# Design review: a minibinder for a Cutibacterium nitrate ABC transporter protein

The target is the ABC protein of a nitrate ABC superfamily ATP binding cassette transporter from Cutibacterium, possibly a single domain of it.

Target sequence: MLIQRANVTDIWFEDDEALVIVDDAIFRLSPLAVAIWDVLETPLEFDELGRELEALVGPPPDGTLTEALTSFVGTMTLNGILMKT

Starting minibinder sequence: MKTFKELFEFLESMSPEELEEYIEFLLSNPPEKPVKYIGPEPEYSSPKDTYYHFIERIERRVLKAMEERNQ

Here is the predicted structure of the unmutated complex.
């Protein structure tokens, strides 16, 4: 199962955050969500996404990257920012 | 307005006075679908606070563009 960027209406990057338009909804992406978006320049498997993200931002201090990644990917997919194929 | 480019161009075409009035209108009339935050959840971001923050950033971006155009 691959994870990839959805075909969002628009995205605007400012500083280390972004704003995304999905149809008529607007989302503000935190730096971690932007990092996830960035590493998904190409579609990736969940494991690959985790490795690329950790290489980019480093491991989380107290949790596993898997738990945080599952939560962010789940939320971003639910809201149409990412998609699974 | 479907894209940020369209939004910025629309707002940048206004006078400073028109822009101020339109921003006040937007703040007084938040959309039914509020701006949502995707991030670690500190307790600071209500949907309305996230919308106000979004509008503030848009205004700053537009005012900066208008100043650069007038130089």
């Amino acid at each position: 199962m691959l994870i990839q960027r959805a075909n969002v209406t628009d995205i605007w990057f400012e500083d280390d955050e972004a704003l995304v338009i999905v149809d008529d909804a607007i989302f503000r992406l935190s730096p971690l969500a932007v990092a996830i978006w960035d590493v998904l320049e190409t579609p990736l498997e969940f494991d690959e996404l985790g490795r690329e993200l950790e290489a980019l931002v480093g491991p989380p201090p107290d949790g596993t990257l898997t738990e945080a990644l599952t939560s962010f990917v789940g939320t971003m997919t639910l809201n149409g920012i990412l998609m699974k194929t | 307005m479907k894209t940020f480019k369209e939004l910025f161009e629309f707002l940048e075409s206004m006078s400073p006075e028109e822009l101020e009035e339109y921003i006040e209108f937007l703040l007084s009339n938040p959309p039914e679908k509020p701006v949502k935050y995707i991030g670690p959840e500190p307790e600071y971001s209500s949907p309305k606070d996230t919308y106000y923050h979004f509008i503030e950033r848009i205004e700053r971006r537009v005012l900066k563009a208008m100043e650069e155009r007038n130089q």

All structures and outcomes here are computed predictions, and none has been measured.

## 1. Phe8Asp

The change puts aspartate in place of Phe8, which sits in the binder's first helix and rests against target Trp12. The mutant is predicted to underperform its parent, the starting design, by a wide margin. It has no reliable bound pose, but a short, charged side chain is probably a poor cover for a tryptophan ring. Phe8 stays.

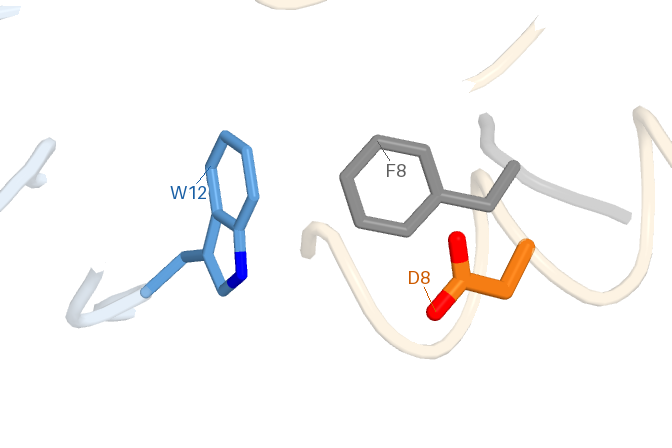
Phe8Asp overlaid on the parent's pose beside target Trp12, with the old side chain gray, the new one orange and the target blue. Each close-up shows one of several predicted models, with close polar atoms joined by dashes; only those that persist from model to model count as bonds in the text.

## 2. Phe4Ile

Binder Phe4, also in the first helix, lies against target Asp10, Ile11, Trp12, Leu19 and Ile21, with a backbone hydrogen bond to Asp10. The predicted effect of isoleucine on binding is unfavorable. The mutant cannot be placed with confidence, though a branched side chain seems unlikely to span this largely nonpolar patch as a flat ring does. The change is dropped.

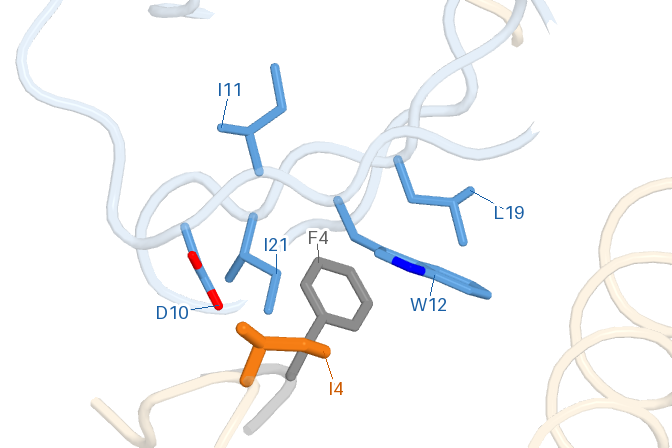
Phe4Ile overlaid on the parent's pose, with target Asp10, Ile11, Trp12, Leu19 and Ile21.

## 3. Tyr44Ser

Serine replaces Tyr44, a binder loop residue with no lasting target contact. Modelled affinity is about level with the parent's. Serine makes no steady contact either, while binder Arg57 picks up target Trp12. The ring appears dispensable for binding, and the parent stands.

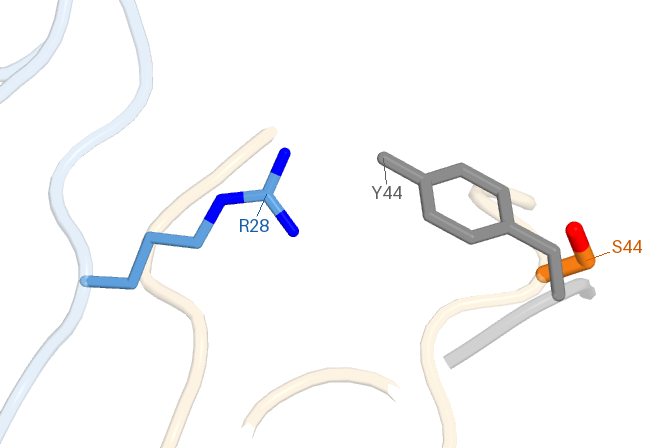
Tyr44Ser, shown with target Arg28.

## 4. Lys36Ser

Lys36, in the binder's strand, pairs through its backbone with target Ile26 and Arg28 and leans on Phe27. With serine, the computed difference in binding is essentially none. Those contacts all survive, while binder Pro40 gains target Phe72 and binder Ile38 loses target Ala33. Strand pairing uses main-chain atoms, which probably explains the tolerance. The change is not kept.

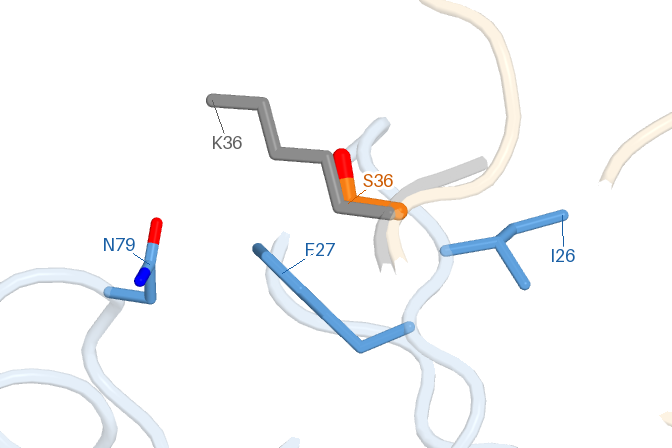
Lys36Ser beside target Ile26, Phe27 and Asn79.

## 5. Phe4Leu

Leucine takes the place of binder Phe4 on the patch around target Trp12, Leu19 and Ile21. This mutant is predicted to underperform the parent, and no dependable pose emerges. With both leucine and isoleucine falling short, hydrophobicity alone seems insufficient, and the ring's size or flatness probably matters. Phe4 stays.

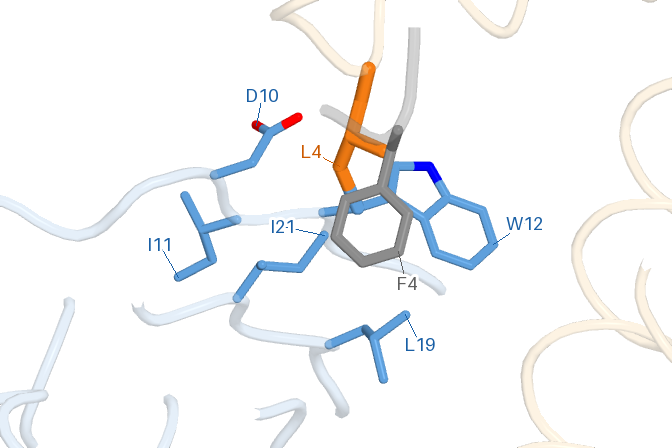
Phe4Leu among target Asp10, Ile11, Trp12, Leu19 and Ile21.

## 6. Lys36Arg

Arginine preserves the charge of binder Lys36, which runs alongside target Ile26, Phe27 and Arg28. The expected effect on binding is about neutral. The strand pairing holds and arginine adds a hydrogen bond to target Asn79, with the same shifts at binder Pro40 and Ile38 as in the serine mutant. Side-chain identity seems to count for little here, and lysine remains.

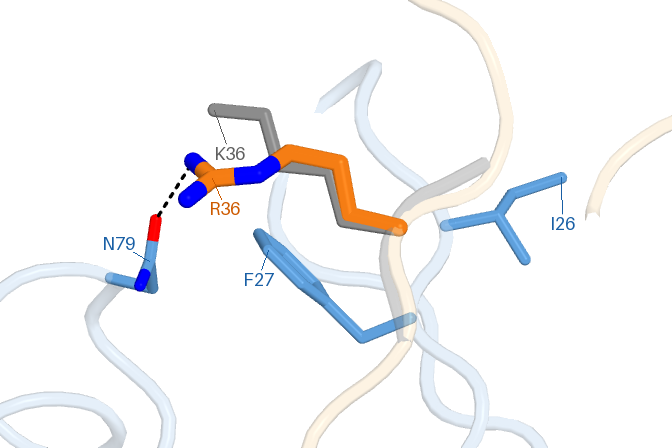
Lys36Arg beside target Ile26, Phe27 and Asn79.

## 7. His53Tyr

Tyrosine replaces His53, which sits in the binder's third helix against target Arg28. Predicted affinity increases relative to the parent. Tyr53 keeps that contact and adds a hydrogen bond to target Glu17, while binder Arg57 gains target Trp12. The longer aromatic side chain plausibly helps by reaching Glu17 while still lying against the arginine. This mutant becomes the parent.

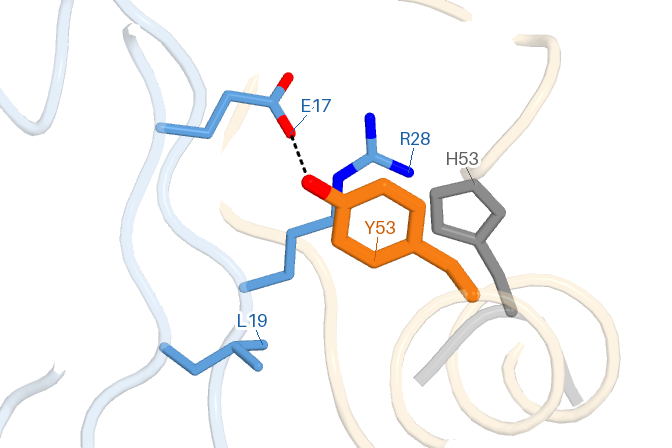
His53Tyr with target Glu17, Leu19 and Arg28.

## 8. Arg57Lys

In the new parent, Arg57 of the third helix touches target Trp12 and forms a salt bridge with Asp15. Lysine makes little or no difference to computed binding. It reproduces both interactions, suggesting that either long, positive side chain can serve. Arginine is retained.

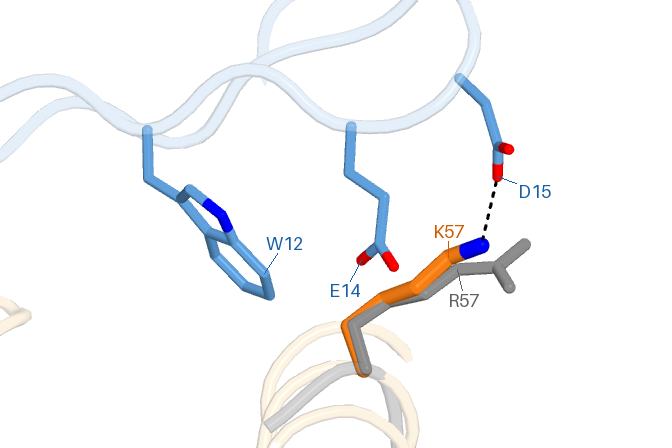
Arg57Lys with target Trp12, Glu14 and Asp15.

## 9. Glu12Lys

This change reverses the charge of binder Glu12, a first-helix residue with no steady hold on the target. The mutant is predicted to underperform the parent. Lysine also makes no lasting contact, although binder Tyr53 gains target Leu19, and binder Arg57 and Arg61 engage target Glu14. These contacts do not explain the loss. Glu12 stays.

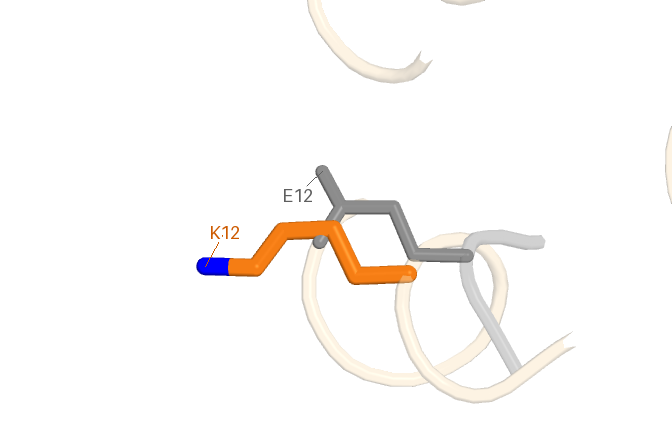
Glu12Lys on the binder, with no target residue near enough to draw.

## 10. Tyr37Gln

Glutamine replaces Tyr37, which extends from the binder's strand over target Arg28 and Ser30. The modelled effect on binding is unfavorable. Gln37 keeps Arg28 but loses Ser30, and neighboring binder Ile38 trades target Phe72 for Ile81. A flexible amide probably covers this surface less well than a broad ring. The change is dropped.

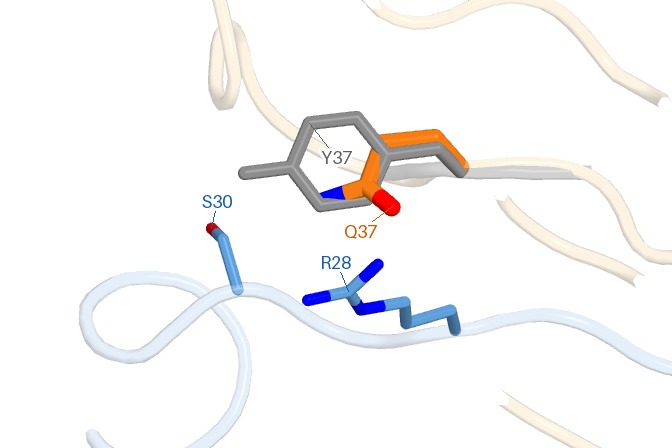
Tyr37Gln beside target Arg28 and Ser30.

## 11. Val35Leu

Binder Val35, in the loop just before the strand, touches target Ile26. With leucine, predicted affinity roughly matches the parent's. The Ile26 contact persists, and binder Tyr53 gains target Leu19. Either aliphatic residue seems adequate for this nonpolar contact, and valine remains.

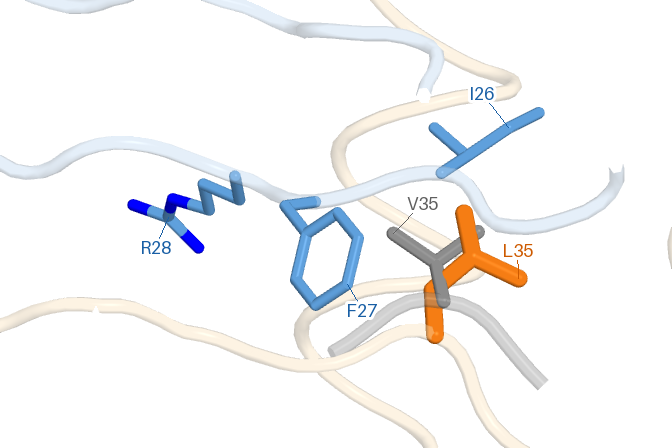
Val35Leu alongside target Ile26, Phe27 and Arg28.

## 12. Tyr53Trp

Tryptophan replaces binder Tyr53, which hydrogen-bonds to target Glu17 and rests on Arg28. The computed shift in binding is negligible. Trp53 loses the hydrogen bond but lies against target Glu17, Leu19 and Arg28. Elsewhere, binder Arg57 gains target Glu14 and binder Ile38 loses target Phe72. Wider packing may offset the missing bond, so a large aromatic seems to matter more than the hydroxyl itself. Tyrosine stays.

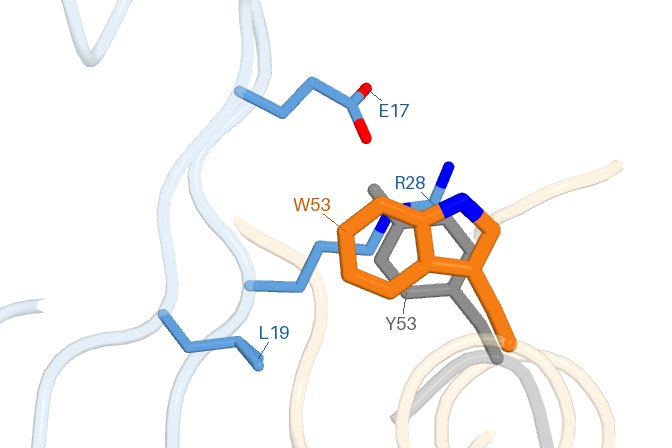
Tyr53Trp with target Glu17, Leu19 and Arg28.

## 13. Thr50Ser

This change removes a methyl group from Thr50, which meets target Arg28 from the binder's third helix. The mutant is predicted to outperform the parent. Ser50 still touches Arg28, binder Arg57 gains target Glu14, and binder Lys33 loses its salt bridge to target Asp24. The contacts give no clear cause, though a smaller residue may fit more easily beside the arginine. The parent now carries His53Tyr and Thr50Ser.

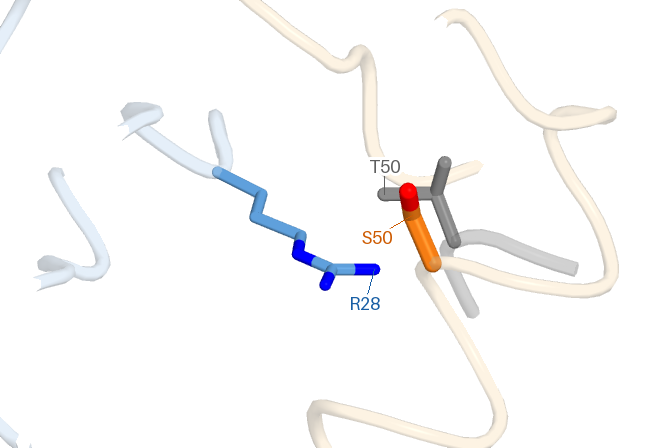
Thr50Ser beside target Arg28.

## 14. Tyr53Asp

Aspartate replaces binder Tyr53, which spans target Glu17 and Arg28. The predicted effect on binding is unfavorable. Asp53 forms a salt bridge with Arg28 but brings its negative charge close to Glu17. Binder Ser50 loses target Arg28 and binder Arg60 loses target Asp15, while binder Lys33 and Arg57 gain salt bridges. Repulsion and the missing ring probably outweigh the new ion pairs. The change is dropped.

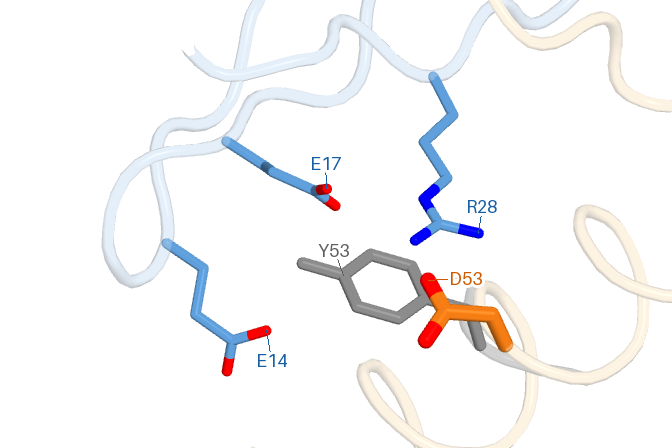
Tyr53Asp with target Glu14, Glu17 and Arg28.

## 15. Phe4Ile

Isoleucine again replaces binder Phe4, now in the updated parent, where the ring still covers target Asp10, Ile11, Trp12, Leu19 and Ile21. Modelled affinity decreases sharply. Ile4 keeps the backbone hydrogen bond but no longer reaches Ile11 or Leu19. Binder Thr3 and Phe54 also lose target Asp10 and Ile26, respectively. This supports the idea that the ring fills the patch and helps seat nearby residues. Phe4 stays.

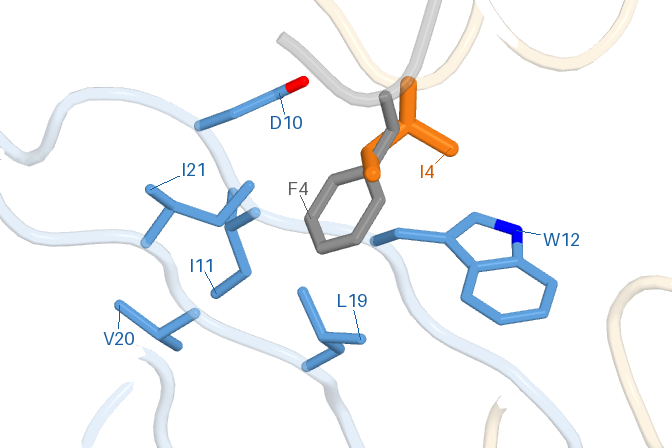
Phe4Ile among target Asp10, Ile11, Trp12, Leu19, Val20 and Ile21.

## 16. Tyr37Ser

Serine replaces binder Tyr37, whose ring lies over target Arg28 and Ser30. The computed result is a large decrease in binding. Ser37 touches and hydrogen-bonds to Arg28 but loses Ser30. Binder Pro40 and Pro42 gain contacts with that arginine as binder Ser50 leaves it, and the bridge from binder Arg60 to target Asp15 breaks. As with glutamine, a smaller polar residue seems unable to stand in for the ring. Tyr37 stays.

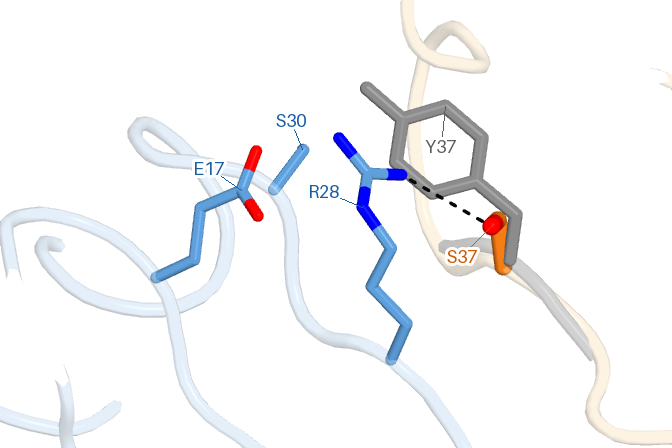
Tyr37Ser with target Glu17, Arg28 and Ser30.

## 17. Ser50Asp

Aspartate puts a negative charge where binder Ser50 touches target Arg28. The mutant is predicted to underperform the parent. A salt bridge to Arg28 replaces the packing contact, but it may not repay the cost of fitting a larger group here and stripping water from it. Serine is retained.

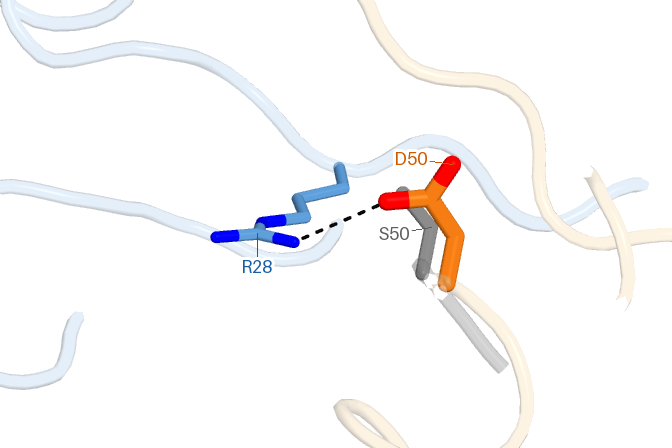
Ser50Asp beside target Arg28.

## 18. Phe8Leu

Leucine replaces binder Phe8, the first-helix ring against target Trp12. The expected effect on binding is unfavorable. Leu8 has no stable target contact, although binder Phe4 gains target Val20. Together with the aspartate mutant, this suggests that the position needs a ring's reach as well as nonpolar character. The change is dropped.

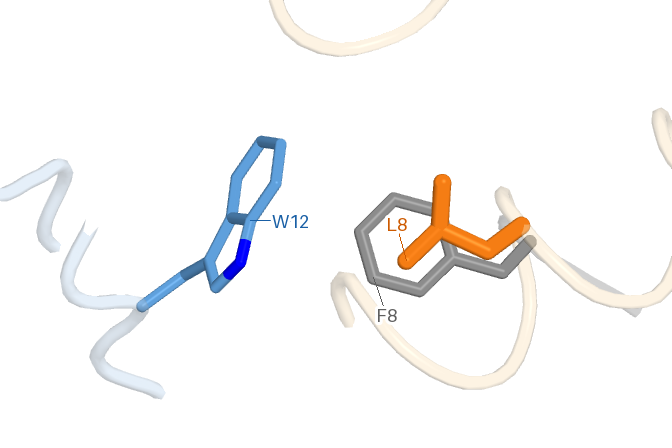
Phe8Leu, shown with target Trp12.

## 19. Lys48Glu

Glutamate reverses the charge of Lys48, a residue in the binder's third helix with no persistent target contact. Predicted affinity increases relative to the parent. Glu48 makes no steady contact either, but hydrogen bonds appear from binder Lys36 to target Asn79 and from binder Ser45 to target Arg28. The benefit is presumably indirect, perhaps through a steadier helix start and adjoining loop. The change is kept.

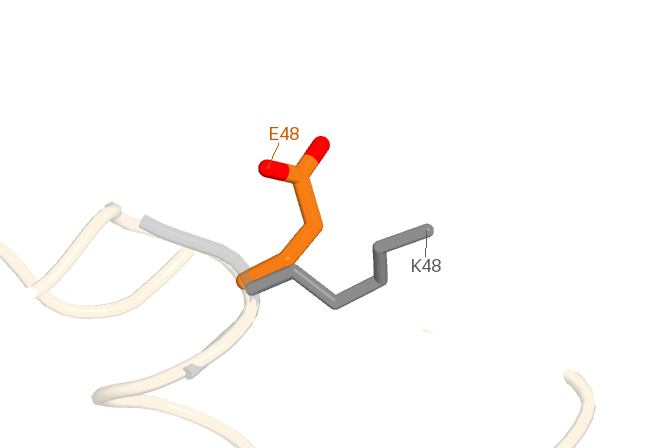
Lys48Glu on the binder, with no target residue near enough to draw.

## The best design and what the target wants

The best design combines Lys48Glu, Thr50Ser and His53Tyr. It is predicted to bind far better than the starting design, and its interface is modelled with confidence.

Final sequence: MKTFKELFEFLESMSPEELEEYIEFLLSNPPEKPVKYIGPEPEYSSPEDSYYYFIERIERRVLKAMEERNQ

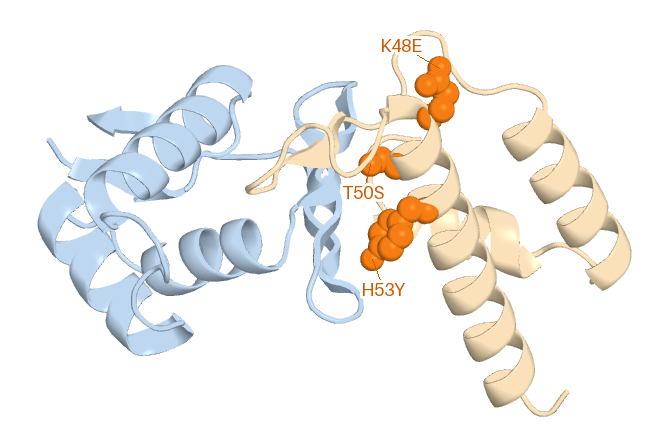
The final complex, with the target pale blue, the binder pale orange, and binder Glu48, Ser50 and Tyr53 as orange spheres.

The predictions favor aromatic cover for the target's nonpolar patch at Trp12, Leu19 and Ile21. Binder Phe4 and Phe8 supply it, and every replacement tried at either position lowers predicted binding. Binder Phe54, Ile58 and Arg61 also touch this surface but are untested.

They also favor keeping the binder strand that pairs with target Ile26, Arg28 and Ser30 through the backbones of Lys36 and Ile38. Between those two, Tyr37 fares better than either smaller polar replacement. Around target Arg28, the preferred binder residues are a small, neutral serine at position 50 and a large aromatic, tyrosine or tryptophan, at 53. Binder Arg57 and Arg60 complement the acidic target pair Glu14 and Asp15, and lysine serves about as well at 57.

Binder positions 35, 36 and 44 tolerate the changes tried. Glutamate is favored over lysine at both 12 and 48, so charge may matter even without direct contact. The predictions argue against shrinking the rings at binder positions 4, 8 and 37, and against placing aspartate at 50 or 53, where a new salt bridge to target Arg28 comes with weaker modelled binding.